Mutating a nanobody against a DUF4333 protein

The target is a DUF4333 domain-containing protein from a Thermoleophilaceae bacterium.

Target sequence: MTDHKKLRASGMAAALALALGLAACGGEKTDVSKPVEELNTSLKATGVTLDCPKEVDGGAGTDFECTFKGPGGDQKTTLTIKKQGDDLTVDGKDQKQFQTALEKSLGE

Starting nanobody, numbered sequentially along the chain: DVQLVESGGGLVQPGGSLRLSCAASGRSISKYLMGWFRQAPGKEREFVVAILLDEIINDAVSLEGRFTISRDNAKNTVYLQINSLRPEDTAVYYCASVLFYLRGRPVTADSMDYWGQGTLVTVSS

Predicted starting complex, target first:
């Protein structure tokens, strides 16, 4: 329950994720920036980039939303965190949805 | 969607050659990985060779130098030149494609999103 982020209430109108004074045992956070960068290396030839959060609340098996950014416009897609031994990877949750979103973001 | 149609299969003598074509429609294939697979009777579909941009991705079969893939982006078509044909090359040959390919991973049938209907190559024994 307690969010360990040092989030000060500033004057900005932010989406509110209130932290109350208890630590949450299920509060695992995963830094997905490296596996996302690897996907973006593989996407480089397409001219599309995948924009994802840097941290995800959850571990292996957790889904999170990303956005393809390309000349055909933004397209949402869902990725899943996977663990293979000590390595974390991310994959499209649904291969067809991932491919379709990527194709739409490309445009024609 | 991408539609793929193979052609150029037929009956050929051992030591002969064939050129297979894969005509694509629906979208330009220029940014797709385009690959050839084959399936002999009673066997699983196996990867032969692929092309992504200017890179050719080979398997042990294609590394023998008998299989040459090429792409003509203006015609939206991929070709497979098969030389020195052998009876064990008898199979249905499939064209396949995928837009997202994670470099360094094996090319497998499960990683492809679009498939043609196949063209039969028969090498007489």

The structures and binding effects described here may be plausible, but all are computed, not measured.

1. What happens when the binder's Leu102 goes to Glu and Asp113 to Gln? Predicted affinity is higher, and this design becomes the incumbent, the base for further mutations. Both sites lie in CDR3, the third binding loop. Gln113 still rests against target Gln99 and adds a hydrogen bond to target Glu103. That may outweigh putting Glu102 near the like charge of target Asp91, though this step cannot separate the two effects.

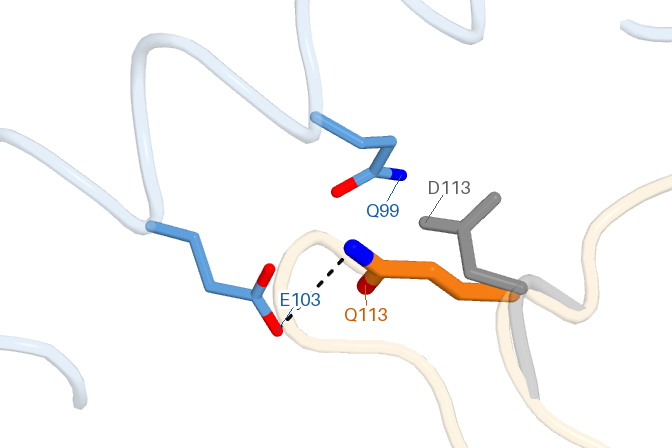
Asp113 to Gln beside target Gln99 and Glu103, with the old binder laid onto the new pose, the old side chain gray, the new one orange and target residues blue. Only one of the repeated predictions is pictured each time, with dashes for its possible hydrogen bonds; the text follows the consensus of the predictions, so the two can differ.

2. How does the binder fare with Glu102 to Val and Gln113 to Asp? It is inferior by the score, so the incumbent stays. Val102 only grazes target Leu39 and Ser42, while Asp113 trades the hydrogen bond to target Glu103 for one to Gln95. The pose shifts, with binder Leu99 leaving target Thr46 and gaining a backbone hydrogen bond to Gln99. Returning an acid to the neighborhood of Glu103 is a plausible cost.

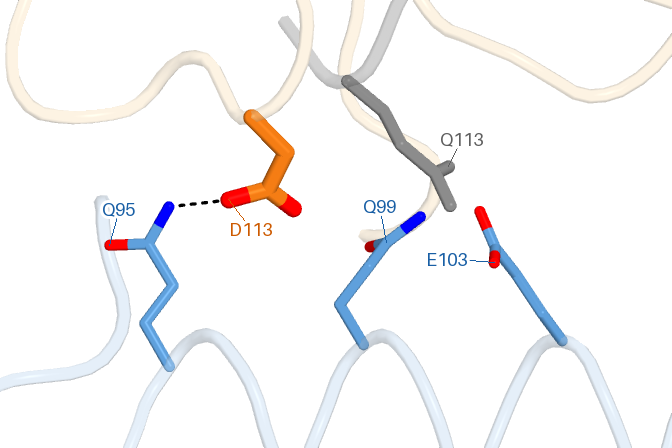
Gln113 to Asp, with target Gln95, Gln99 and Glu103.

3. What about Tyr32 to Asn in CDR1, with Ser111 to Ala in CDR3? Predicted affinity is far lower, and both are dropped. In the incumbent, Tyr32 lies against target Glu103 and hydrogen bonds to it, whereas Ser111 hardly reaches target Gln95. The variant cannot be placed reliably, so blaming the shorter reach of asparagine is only an inference.

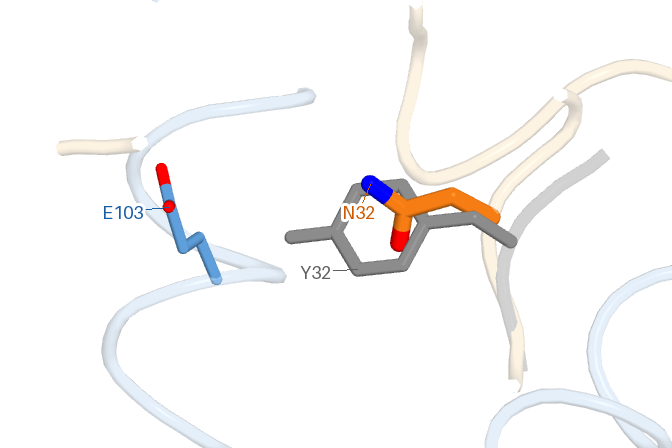
Tyr32 to Asn, with target Glu103.

4. Where do Glu102 to Thr and Arg105 to Ile take CDR3? The result is far inferior by the score and is set aside. Glu102 sits near target Asp91, an unfavorable pairing, and Arg105 has no consistent partner at this stage. With no dependable pose for the variant, the contacts do not explain the loss.

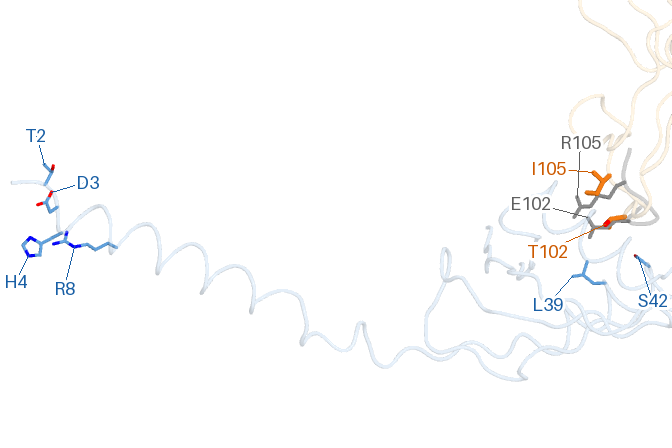
Glu102 to Thr and Arg105 to Ile, with target residues including Asp3, Arg8, Leu39 and Ser42.

5. What comes of Met112 to Phe and Gln113 to Met, neighbors in CDR3? Predicted affinity is higher, and both carry forward. Neither side chain at 112 makes lasting contact with the target. Met113 gives up the hydrogen bond to target Glu103 but stays against Gln99, which binder Val98 now touches too. Better nonpolar packing around that glutamine may be the benefit, although Phe112 could also help by shaping the loop.

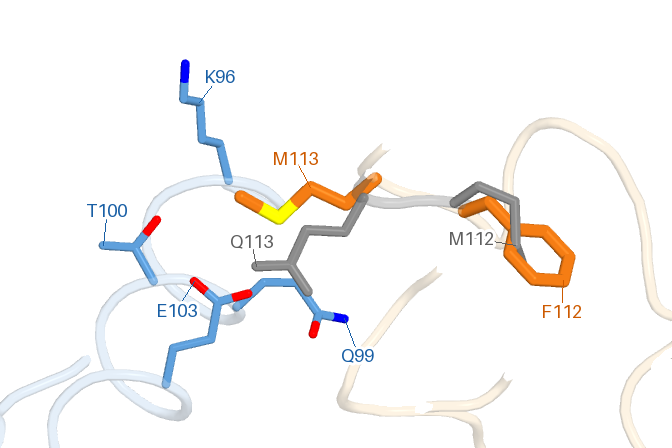
Gln113 to Met and Met112 to Phe, with target Lys96, Gln99, Thr100 and Glu103.

6. How does the binder respond to Tyr32 to Pro and Leu99 to Ile? It is far inferior by the score, and the incumbent holds. Leu99, in CDR3, nestles among target Thr46, Leu102, Glu103 and Leu106, and Tyr32 hydrogen bonds to that same glutamate. Proline restricts the backbone and isoleucine branches close to it, so either might distort its loop, but there is no trustworthy pose to check.

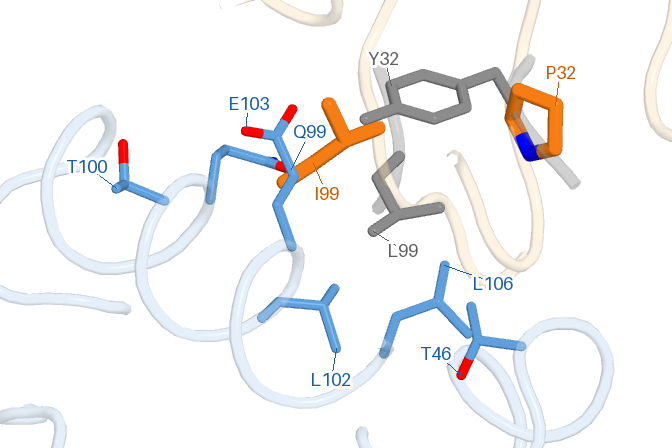
Leu99 to Ile and Tyr32 to Pro, laid onto the earlier pose, with target Thr46, Leu102, Glu103 and Leu106.

7. What if CDR3 takes Leu99 to Phe and Arg105 to Thr? Predicted affinity is much lower, and neither is kept. Phe99 touches the same target residues as leucine, but the pose moves, parting binder Lys31 from target Thr46 and binder Leu53 from target Ala45. Thr105 also loses the salt bridge that Arg105 now makes with target Asp91. The rigid ring may be levering the binder out of position.

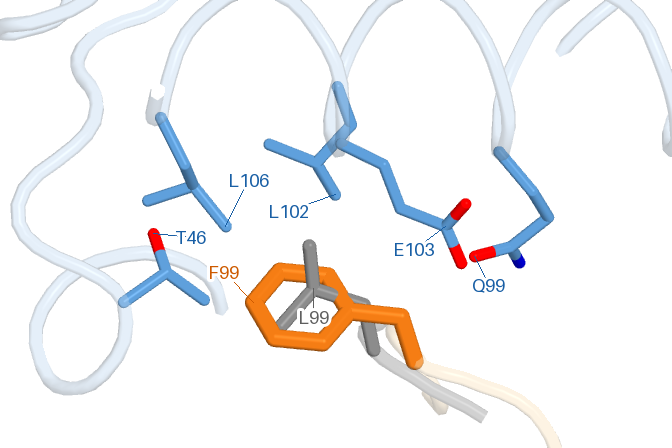
Leu99 to Phe among target Thr46, Gln99, Leu102, Glu103 and Leu106.

8. What is the effect of Lys31 to Thr in CDR1 and Phe100 to Tyr in CDR3? The pair is far inferior by the score and is discarded. Thr31 loses lysine's packing and hydrogen bond with target Thr46. Tyr100 stays among target Leu39, Ser42, Leu43 and Phe98 but no longer contacts Leu102, and binder Arg27 stops packing against target Glu103. A hydroxyl may be costly in this mostly hydrophobic patch, though either mutation could be responsible.

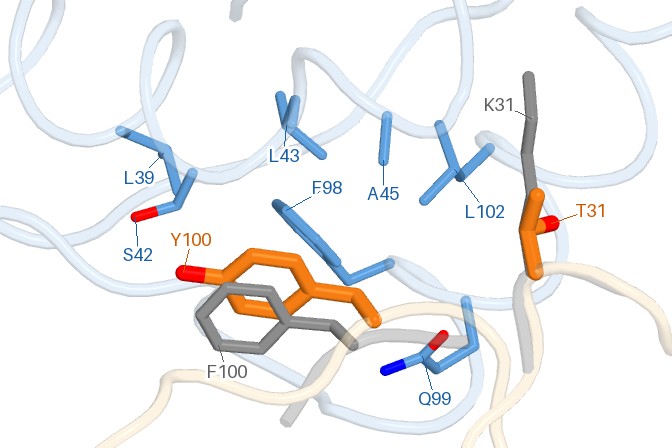
Phe100 to Tyr and Lys31 to Thr, with the old binder laid onto the new pose, near target Leu39, Leu43, Ala45, Phe98 and Leu102.

9. How do Met113 to Glu and Tyr114 to Phe play out at the end of CDR3? Predicted affinity is far lower, leaving the incumbent in place. Met113 lies against target Gln99, and Tyr114 both touches and hydrogen bonds to target Glu103. The variant's pose is uncertain, but removing a hydroxyl while adding a negative charge probably suits that glutamate poorly.

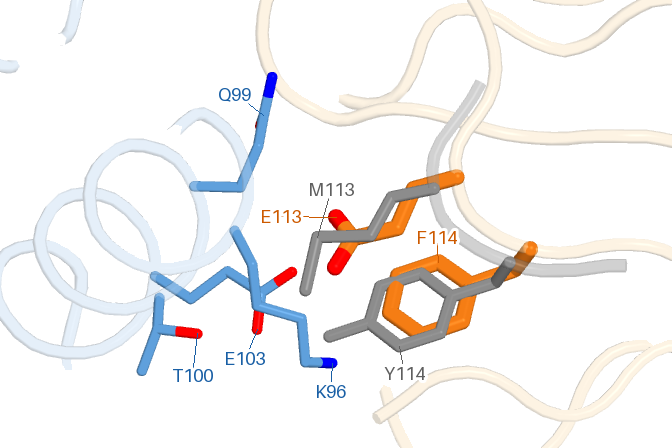
Met113 to Glu and Tyr114 to Phe, with target Lys96, Gln99, Thr100 and Glu103.

10. And Phe100 to Leu with Tyr114 to Trp, in the same loop? This variant is far inferior by the score and goes no further. No reliable pose emerges. Leucine may be too small to span the patch that Phe100 covers, from target Leu39 and Leu43 to Phe98 and Leu102. The bulkier tryptophan may also fail to reproduce tyrosine's hydrogen bond to target Glu103.

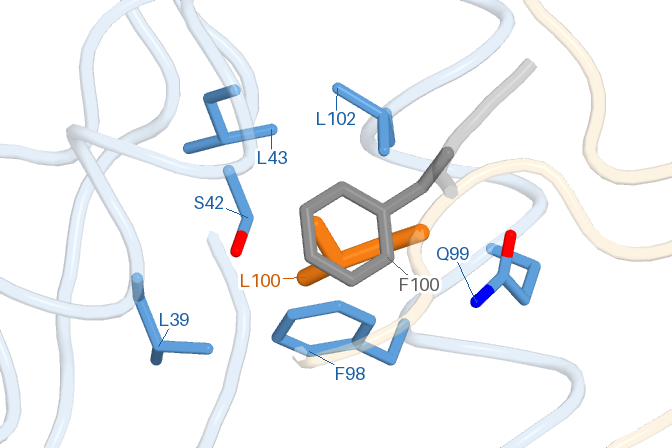
Phe100 to Leu, with target Leu39, Ser42, Leu43, Phe98, Gln99 and Leu102.

11. What follows from Arg27 to Gly in CDR1 and Leu53 to Met in CDR2? Predicted affinity is much lower, so both are rejected. Met53 touches target Ala45 just as leucine does. Gly27, however, loses arginine's packing against target Glu103 and the hydrogen bond to its backbone, and merely brushes Glu108. Removing a long, positive side chain from this acidic area seems the likelier cause.

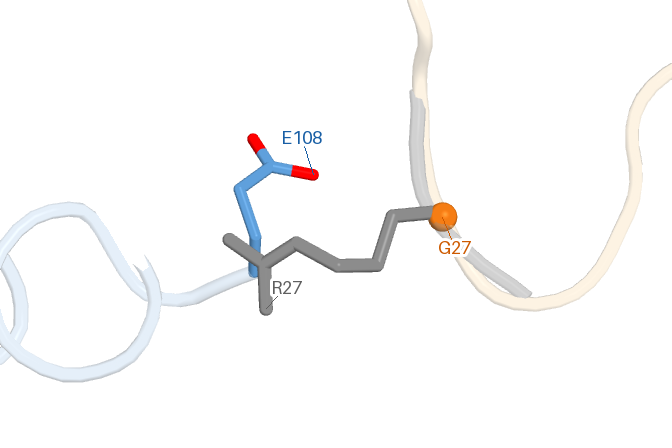
Arg27 to Gly near target Glu108, with the old binder laid onto the new pose.

12. What do Ser30 to Lys in CDR1 and Val98 to Thr in CDR3 bring? Predicted affinity is about the same, and the incumbent remains. Position 30 finds no stable partner either way. Thr98, similar in shape to valine, replaces packing against target Gln99 with a hydrogen bond to it, apparently an even trade.

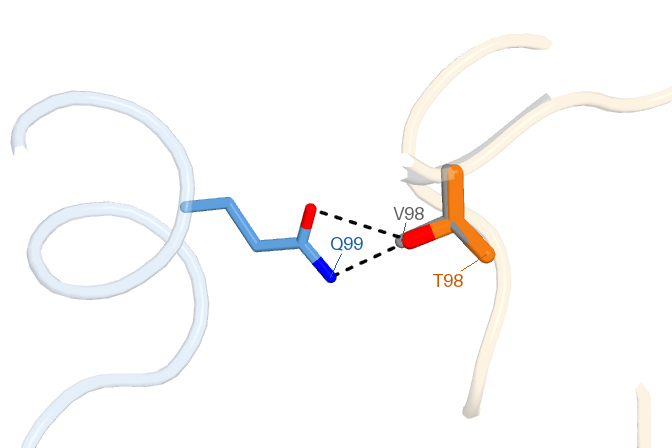
Val98 to Thr, with target Gln99.

13. How about Ser28 to Leu in CDR1 and Asp110 to Ser in CDR3? The design is roughly level by the score and is not adopted. Position 28 only skims target Glu108 before and after. Position 110 loses a backbone hydrogen bond to target Gln95, keeping just a faint contact. Both sites appear peripheral.

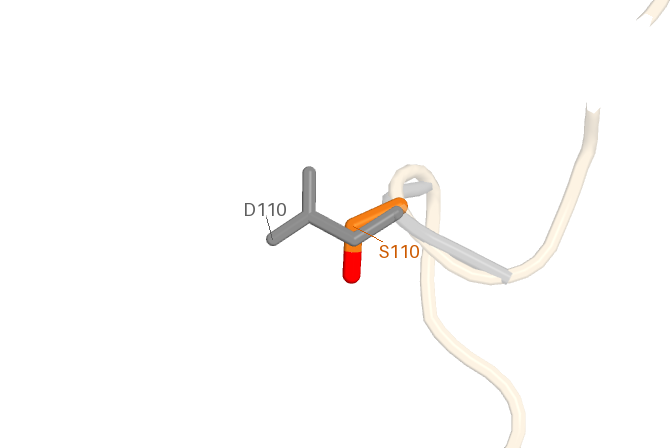
Asp110 to Ser, with no target residue near enough to draw.

14. What happens with Leu99 to Arg and Ser111 to Met in CDR3? Predicted affinity is higher, making this the new incumbent. Arg99 leaves target Thr46 but still lies along Leu102, Glu103 and Leu106, and adds a salt bridge to Glu108. Its hydrocarbon stem and charged tip seem suited to a greasy surface with an acidic rim. Met111 may contribute too, through a backbone hydrogen bond to target Gln95. Elsewhere, binder Arg27 swaps its earlier contacts with target Glu103 for a salt bridge, binder Met113 reaches target Lys96, and binder Lys31 loses its hydrogen bond to target Thr46.

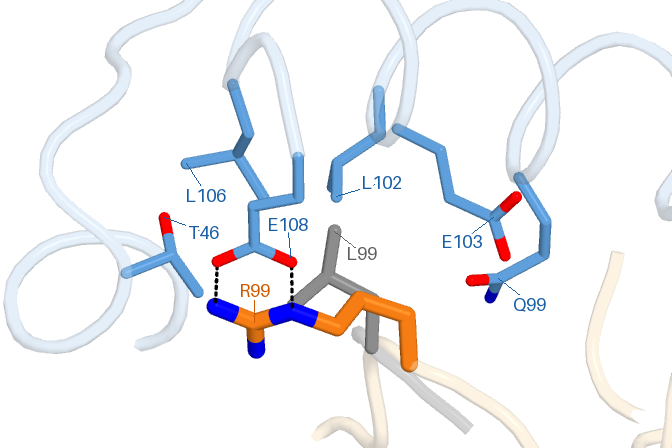
Leu99 to Arg, with target Thr46, Leu102, Glu103, Leu106 and Glu108.

15. How does CDR1 take Arg27 to Ser and Tyr32 to Asp? The variant is far inferior by the score and is dropped. Ser27 loses the salt bridge to target Glu103 and most of the contact with Glu108. Tyr32 by now scarcely meets Glu103, and Asp32 has no regular partner. Together the mutations make the loop more negative, which probably works against it beside these glutamates.

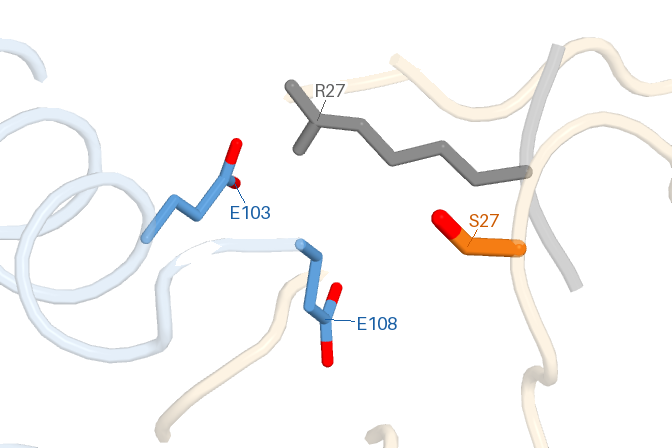
Arg27 to Ser, with target Glu103 and Glu108.

16. What results from Phe100 to Ile and Glu102 to His in CDR3? Predicted affinity is far lower, and the incumbent stands. The variant has no convincing pose. Histidine should ease the repulsion between binder Glu102 and target Asp91, so suspicion falls on removing the ring that lies against target Leu39, Leu43 and Phe98. That fits the losses with Tyr100 and Leu100, although none is tested alone.

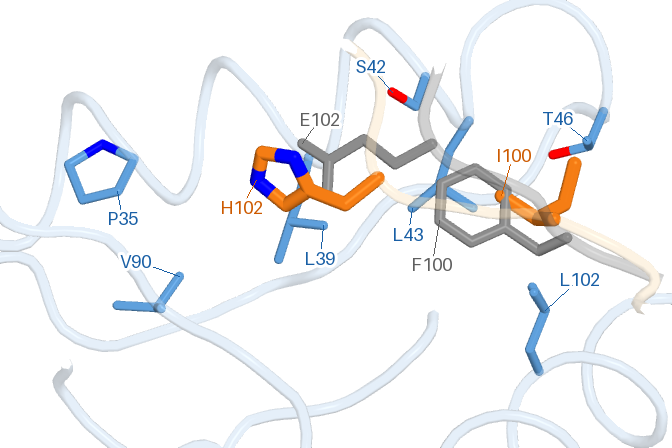
Phe100 to Ile and Glu102 to His, with target residues including Leu39, Ser42, Leu43, Val90 and Leu102.

17. Where do Tyr32 to His and Arg105 to Tyr leave the binder? Predicted affinity is essentially unchanged, and neither is carried forward. His32 loses only a marginal contact with target Glu103. Tyr105 gives up the salt bridge to target Asp91, while binder Glu102 gains a hydrogen bond to target Ser42. Either the bridge is worth little here or other changes offset its loss.

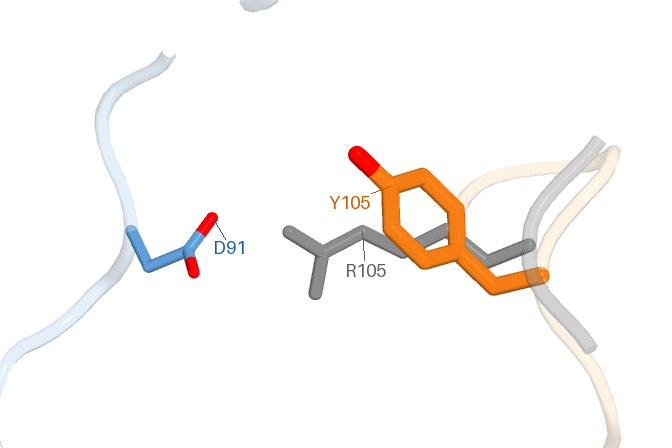
Arg105 to Tyr, with target Asp91.

18. What do Tyr32 to Phe and Glu102 to Arg do to the binder? The design is superior by the score and becomes the incumbent. Arg102 turns repulsion from target Asp91 into a salt bridge, hydrogen bonds to the backbone of Val90, and rests against Leu39 instead of Ser42. Phe32 makes no persistent contact, while binder Arg27 gains a salt bridge to target Glu108. The charge reversal is the likeliest explanation, though Phe32 may help indirectly.

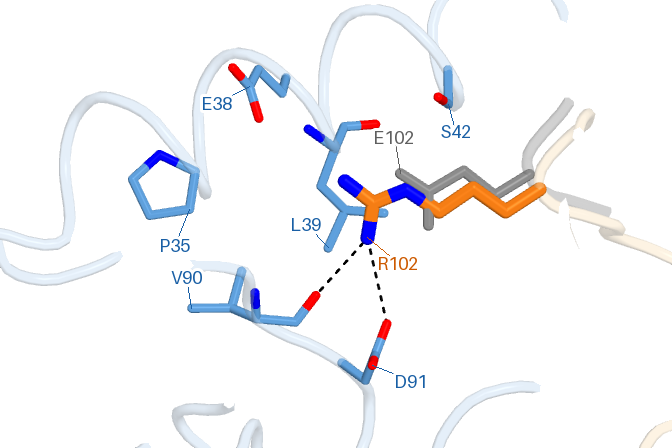
Glu102 to Arg, with target Pro35, Glu38, Leu39, Ser42, Val90 and Asp91.

The design from step 18 is the best overall, with far higher predicted affinity than the start and a confidently modelled interface. Its net mutations are Tyr32 to Phe, Leu99 to Arg, Leu102 to Arg, Ser111 to Met, Met112 to Phe and Asp113 to Met.

Final sequence: DVQLVESGGGLVQPGGSLRLSCAASGRSISKFLMGWFRQAPGKEREFVVAILLDEIINDAVSLEGRFTISRDNAKNTVYLQINSLRPEDTAVYYCASVRFYRRGRPVTADMFMYWGQGTLVTVSS

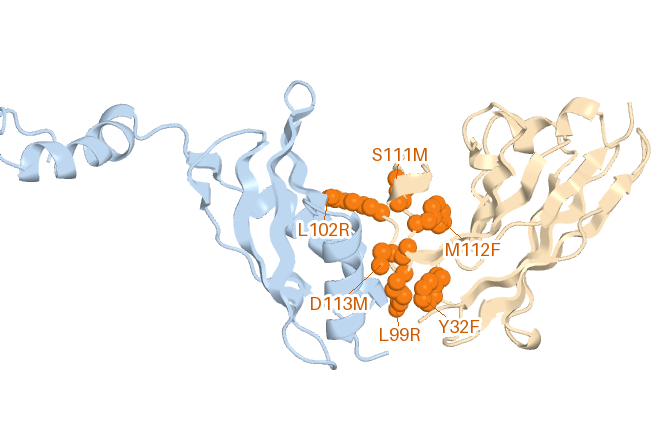
The whole final complex, with the target pale blue, the binder pale orange and side chains that differ from the start as orange spheres.

The predictions favor a binder that covers this target's hydrophobic helical surface and meets the surrounding acids with positive charge. Because every step pairs two mutations, preferences at single positions remain inferences. At the center, binder Phe100 sets an unsubstituted ring against target Leu39, Leu43, Phe98 and Leu102. Around it, long, positive side chains are favored: binder Arg27 for target Glu103 and Glu108, Arg99 for target Glu108, and Arg102 for target Asp91. Binder Tyr114 supplies a hydrogen bond to target Glu103, and uncharged side chains at binder positions 98 and 113 suit target Gln99.

The same predictions argue against replacing the binder's Phe100 with Tyr, Leu or Ile, shortening Arg27, putting Ile or Phe at 99, exchanging Tyr114 for Phe or Trp, or placing an acid at 113. Position 32 accepts His or Phe in the later designs, whereas Asn, Pro and Asp all accompany large losses. Binder positions 28, 30 and 110 appear to leave more room for variation.